# Reshaping a minibinder against a Pedobacter DUF4476 protein

The starting design is a 94-residue helical minibinder that lays its second and third helices across a DUF4476 domain-containing protein from Pedobacter. All structures and binding changes here are computed by a model, not measured.

Target sequence: MKGSFLFLGTILCLSSCIRIGSKKELVINSVPAASSSHLNLTAVSEEELFHIACFNNDTALVKIAVAKLTEQENLFHVACFNTQVTIRKIAVDKLKDESNLFHIAVFDKDAATRKLAVSKINNALHLNHIIANEQDGEIRKLAQNQLQQN

Starting design: DEEEEIEEVEEEIEEAEEEMEEIIDELKASDVDEEIAENMKKFVRFTKFIAKEQSPKDKLKMLRALRDDTRRVTPKMGKELLKEEEEEEEDDDD

The predicted pose of the binder on its target:
């Protein structure tokens, strides 16, 4: 009942879910296309913030949602998959786990996003791997600097 | 239609996962490469779990993104493995 019921309500909102909740529009309709630009995200759950971050097309709204995300797994997903560099960098800036940061540092296709991730890495094994494999010379120098400061 | 596309993408993801698993099994000497692979496996499992509860349209979008990222990442992991093998062969050349 829990997650499945909540996701089912979310799905119905995407397809015009006027029946469900019959009317907790603030809860169920917080994501409807008709009102997304007018949403008050202060009352939105982490799950709803994550859905906005993954699927909403309004970049300004997505930025707000990602800025409010707190779960590291959700932030990592956004950092890996969001198509806009600016959104990915917001998520990367909020990442704390070096394993996740290291994944971004190795694989993100945008050099500035990789550089941001490297700036937050302190583990010498991670930094040495980056120095050995990164093709961008500025990122390699950054990793070398991080080693000297640790 | 969307359901057929979902099945096709899910098969492509499983194929990419199998290739990634083979590379992971070869990454014995590097804790860093194993860490990368384990993190990717957790990410794939998490994404599939969330996708199950989405509408068919959102599920397809999420699974396509997962497929594309997995396909992009897997060859990079294989390159790192081949690079390590080349270095070992050069060191063994007397």

The target's surface is rich in phenylalanine and histidine. Along binder helix 2, Val32 and Ile36 meet target Phe102, Phe43 sits among target Phe76, His77, Cys80 and Phe81, and Ile50 reaches target Phe50. Helix 3 covers target Phe55, Phe81 and Phe107. Each variant is made from, and compared with, the best so far: the working design.

## I36Q + R72V + V73M

This variant ranks far lower. All three original residues contact target Phe107, with Arg72 hydrogen-bonding to its backbone. Polar glutamine may suit that ring poorly, and valine's side chain cannot make the bond, but no reliable pose emerges to check either idea.

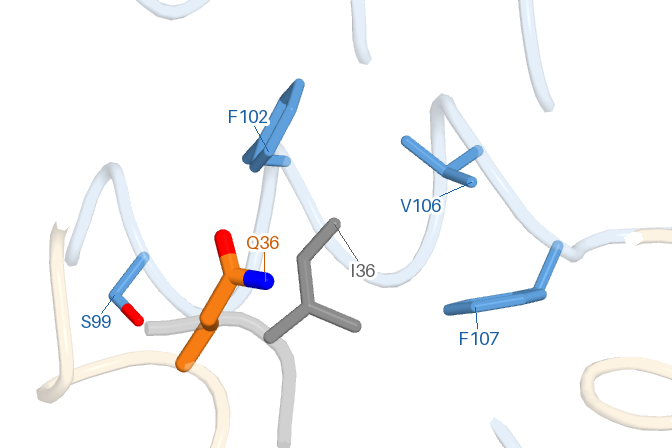
I36Q overlaid on the earlier pose, with the old side chain gray, the new one orange, and target residues, including Phe102 and Phe107, blue. Each close-up shows one of several predicted models, with close polar atoms joined by dashes; the text counts only contacts that most of the models share.

## D33E + E35D + F46G

Predicted affinity falls sharply, and the binder's placement becomes uncertain. Asp33 only grazes the target, but Glu35 hydrogen-bonds to target Ser99 and His126, which a shorter aspartate may not reach. Glycine removes the ring lying against target Glu73 and His77 and could loosen helix 2.

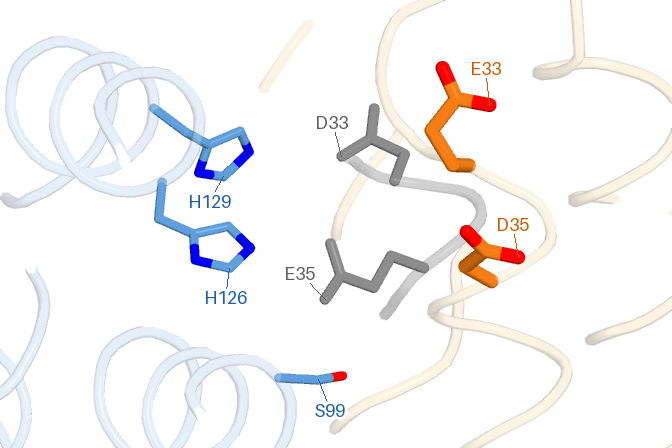
E35D and D33E overlaid on the earlier pose, near target Ser99, His126 and His129.

## I36L + N39V + E53D + K76R

These mutations are predicted to impair binding. Ile36 and Lys76 originally lean on target Phe107, while Asn39 and Glu53 make little contact. The fit around that ring may be sensitive to shape, though the pose is too uncertain to tell.

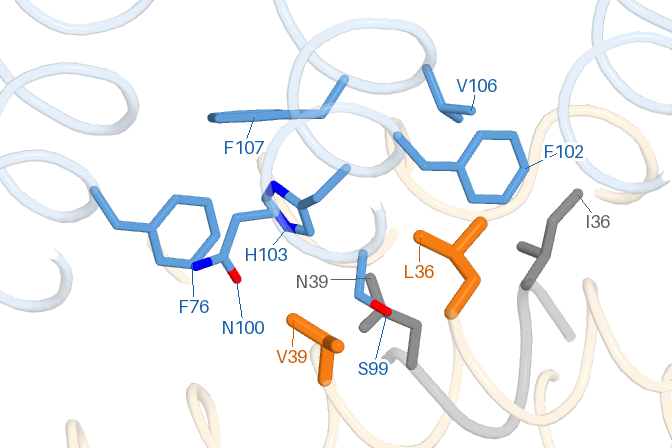
I36L and N39V beside target Phe76, Ser99, Phe102, His103 and Phe107.

## I36M + R72K + K83G

The result ranks much lower, with no dependable pose. Flexible methionine replaces branched isoleucine against target Phe102 and Phe107, and lysine may miss arginine's bond to the Phe107 backbone. Lys83 is peripheral, although glycine there could weaken helix 4.

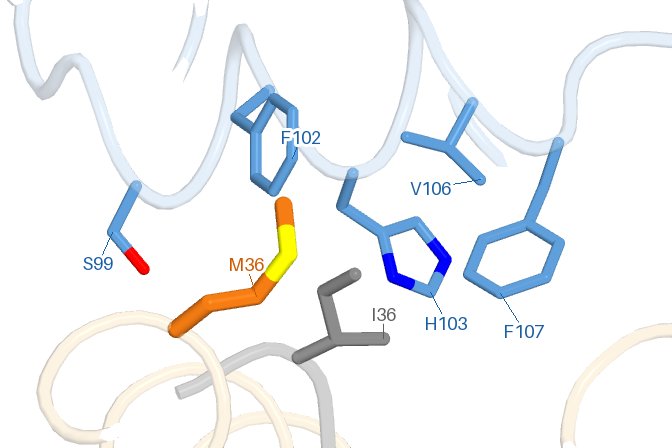
I36M overlaid on the earlier pose, near target Phe102, Val106 and Phe107.

## D33Y + M40L + I50L

Predicted affinity falls. Asp33 lies at the rim, whereas Met40 touches target His103 and Ile50 touches target Phe50. The leucines keep those positions hydrophobic, and without a trustworthy pose the loss goes unexplained.

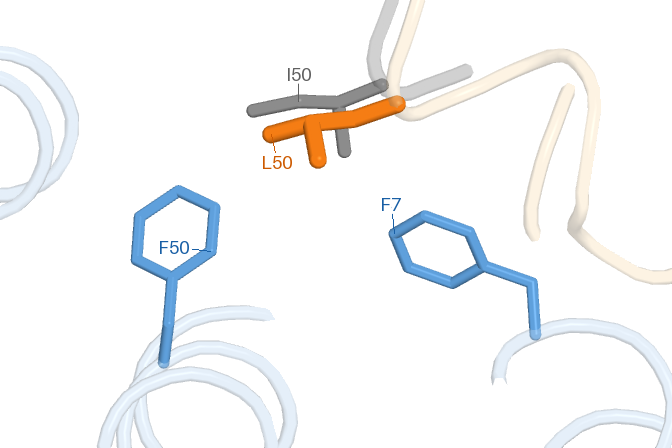
I50L overlaid on the earlier pose, with target Phe7 and Phe50.

## E35S + M62I + K83L

This set is predicted to impair binding severely. Serine may be too short to bridge target Ser99 and His126, and isoleucine may not follow Met62 onto target Phe55. Lys83 has little contact to lose. The new contacts cannot be assigned reliably.

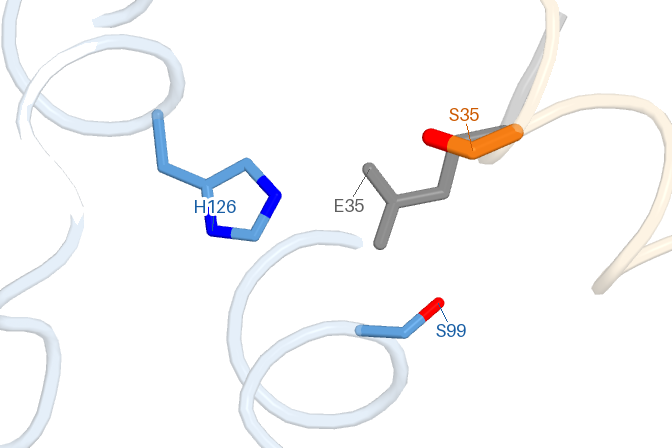
E35S overlaid on the earlier pose, with target Ser99 and His126.

## E35Y + L66M + K76V

The variant ranks far lower and finds no clear pose, so the starting sequence remains the working design. Bulky tyrosine may disrupt Glu35's hydrogen bonds, but the other mutations also alter side chains resting on target Phe81 and Phe107.

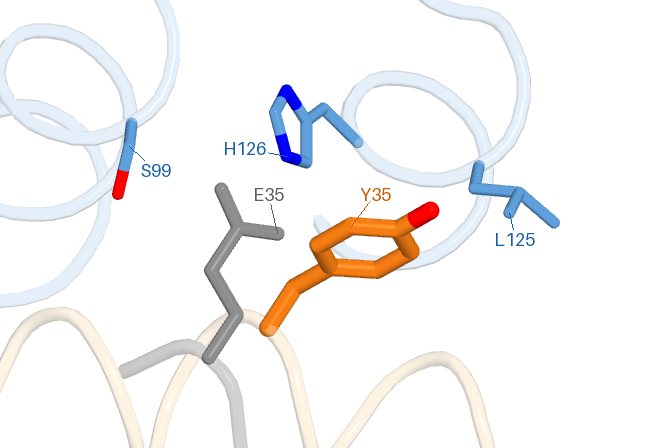
E35Y overlaid on the earlier pose, near target Ser99, Leu125 and His126.

## F46M + E53K + E80V

This combination ranks higher and becomes the working design. Met46 keeps contact with target His77, which binder Ile50 now also reaches. Glu80 only skimmed target Asn133, whereas Val80 rests against target His129. Lys53 makes no lasting contact. The added nonpolar contact may help, but no mutation is isolated.

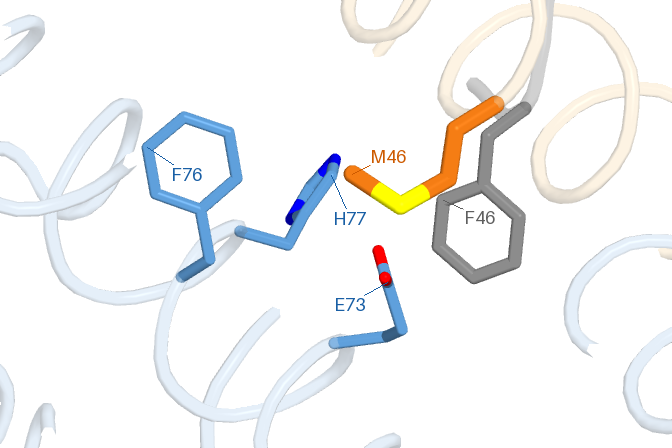
F46M near target Glu73, Phe76 and His77, with the old binder overlaid on the new pose.

## N39V + D69H

Predicted affinity rises sharply, and both mutations are kept. In the working design, Asn39 hydrogen-bonds to target Ser99; valine trades that for close contact with target Phe76, Ser99 and His103. Asp69 hardly reached target Phe81, while His69 sits against target Cys80 and hydrogen-bonds to target His103.

Both changes plausibly suit this largely nonpolar patch better than the small polar groups they replace. N39V also appeared in an earlier losing variant, so a failed combination need not condemn each member.

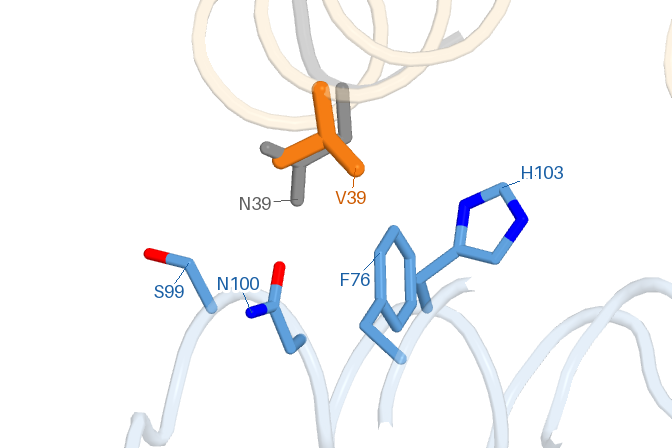
N39V among target Phe76, Ser99, Asn100 and His103.

## F43L + M46F + A65K

Together these are predicted to improve binding, and they carry forward. Leu43 keeps target Phe76 and Cys80 and exchanges His77 for Phe81. The restored Phe46 spans target Phe50, Glu73, Asn74 and His77, where methionine most recently touched only Glu73. Perhaps the smaller leucine leaves the neighboring ring room to settle.

Lys65 retains alanine's contact with target Phe81 and adds a hydrogen bond to its backbone. These gains apparently outweigh losses elsewhere, including binder Asp58's bond to target His51.

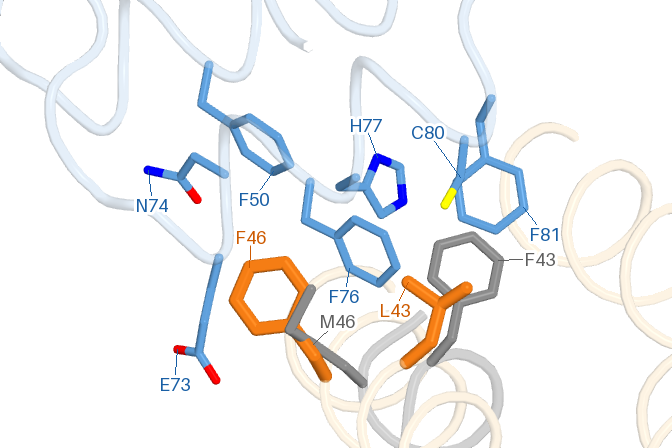
F43L and M46F against target Phe50, Glu73, Phe76, His77 and Phe81.

## K52E + D58H

The ranking is essentially unchanged, so the working design stays. The pose shifts, but His58 lies on target Phe55 as aspartate did, and position 52 has no stable contact with either charge.

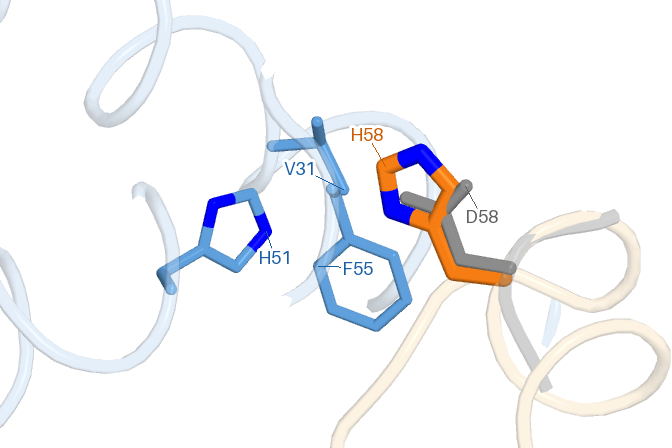
D58H near target His51 and Phe55, with the old binder overlaid on the new pose.

## K52E + K61E

Predicted affinity holds about level, and neither mutation is adopted. Glu52 stays off the interface, while Glu61 meets target Phe55 more fully than lysine did. Binder Asp58 regains its bond to target His51 as Lys65 loses its bond to target Phe81, possibly an even trade.

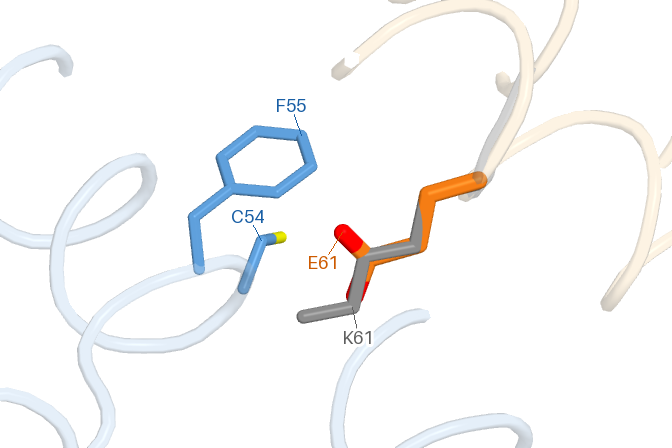
K61E beside target Cys54 and Phe55.

## E35D + L43W + D58M

Here predicted affinity falls steeply. Asp35 loses the hydrogen bonds to target Ser99 and His126, suggesting that glutamate's length matters and its charge alone is not enough. Trp43 leaves target Cys80 for His103 and may be too large for leucine's niche. Met58 simply preserves contact with target Phe55.

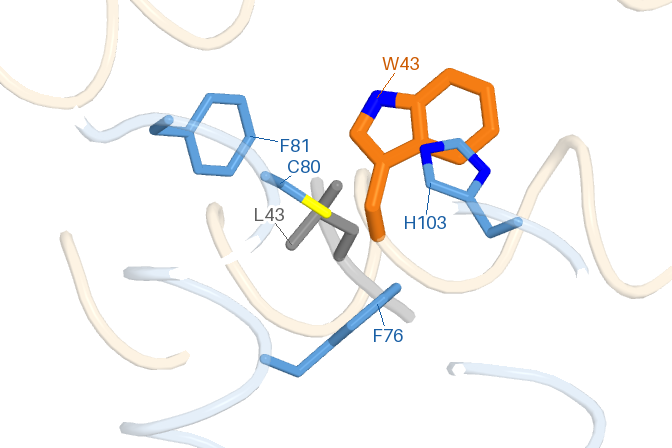
L43W among target Phe76, Cys80, Phe81 and His103.

## E10L + L27N + K52E + D58H

This variant ranks higher and takes over as the working design. His58 stays on target Phe55, and the other positions have no persistent target contact, so the interface does not explain the gain. Since K52E + D58H alone was neutral, E10L in helix 1 or L27N in a loop may help indirectly, through the binder's fold.

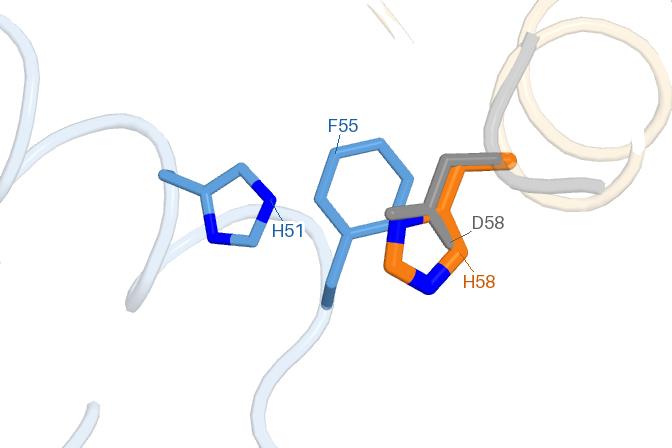
D58H beside target His51 and Phe55.

## L43Y + Q54L + L66Y + V73K

Binding is predicted to be greatly impaired. Tyr43 gains a hydrogen bond to target His77 but leaves Cys80, and Tyr66 largely gives up target Phe81. Leu54 and Lys73 keep their predecessors' partners, target Phe55 and Phe107. Elsewhere, binder Phe46 and Thr47 lose target His77, and binder Arg72 loses its hydrogen bond, as though the larger rings disturb the surrounding fit.

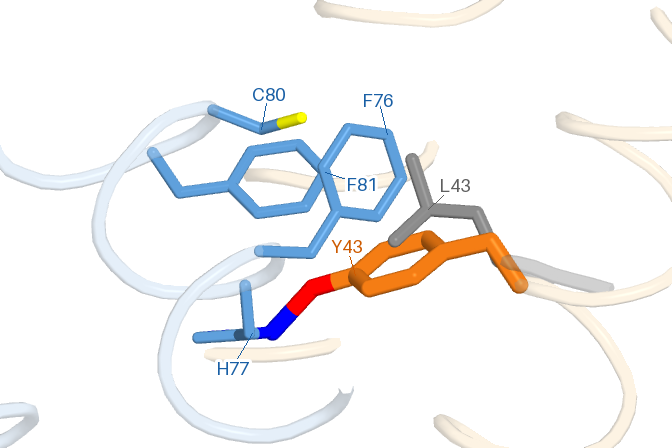
L43Y among target Phe76, His77, Cys80 and Phe81.

## K65G + H69Q

The pair ranks about the same and is set aside. Gly65 surrenders lysine's bond to target Phe81. Gln69 preserves the hydrogen bond to target His103 and adds one to the Cys80 backbone, which may compensate, along with binder Lys61's new contacts at target Cys54 and Phe55.

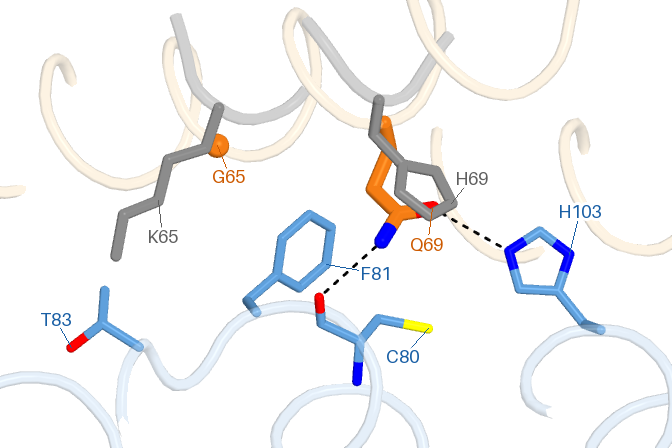
H69Q and K65G near target Cys80, Phe81, Thr83 and His103.

## K57E + H58N + R72D

Predicted affinity barely moves, leaving the working design in place. Arg72 bonds to the target's Phe107 backbone but sits near its like-charged Lys109. Asp72 swaps that arrangement for a salt bridge with Lys109, perhaps of similar value. Asn58 still touches target Phe55, and position 57 remains off the interface.

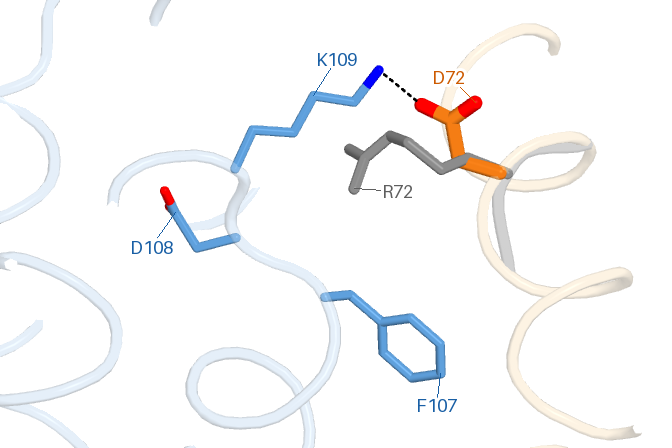
R72D beside target Phe107, Asp108 and Lys109.

## What this target wants from a binder

The best design comes from the E10L + L27N + K52E + D58H variant and also carries N39V, F43L, E53K, A65K, D69H and E80V. It ranks far higher than the start, with a confidently predicted interface.

Final design: DEEEEIEEVLEEIEEAEEEMEEIIDENKASDVDEEIAEVMKKLVRFTKFIAEKQSPKHKLKMLRKLRDHTRRVTPKMGKVLLKEEEEEEEDDDD

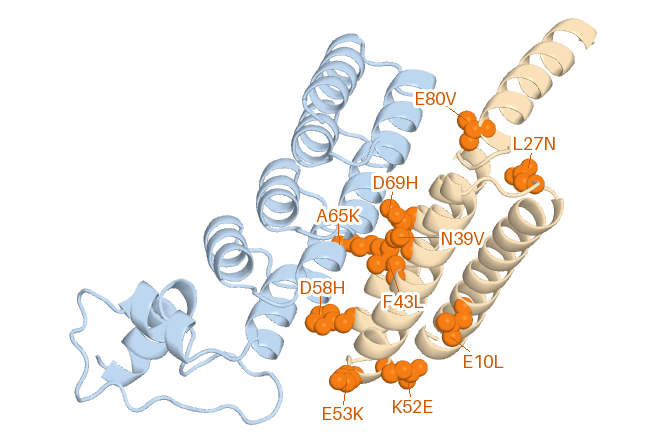
The final complex, with the target pale blue, the binder pale orange and side chains that differ from the start as orange spheres.

The predictions favor a hydrophobic stripe along binder helix 2, fitted to the target's rings: compact Val32, Ile36, Val39 and Leu43, together with Met40, aromatic Phe46 and Ile50. On helix 3, Met62, Leu66 and Val73 cover target Phe55, Phe81 and Phe107.

They also favor polar groups with enough reach: glutamate at 35 for target Ser99 and His126, and histidine, or possibly glutamine, at 69 for target His103. Binder position 58 tolerates several side chains, and the bonds made by Lys65 and Arg72 appear exchangeable for other contacts.

Every variant that replaces Glu35 or Ile36, or puts tryptophan or tyrosine at 43, ranks lower. Those mutations always came with others, so their individual costs are inferred, but they are the first changes to avoid.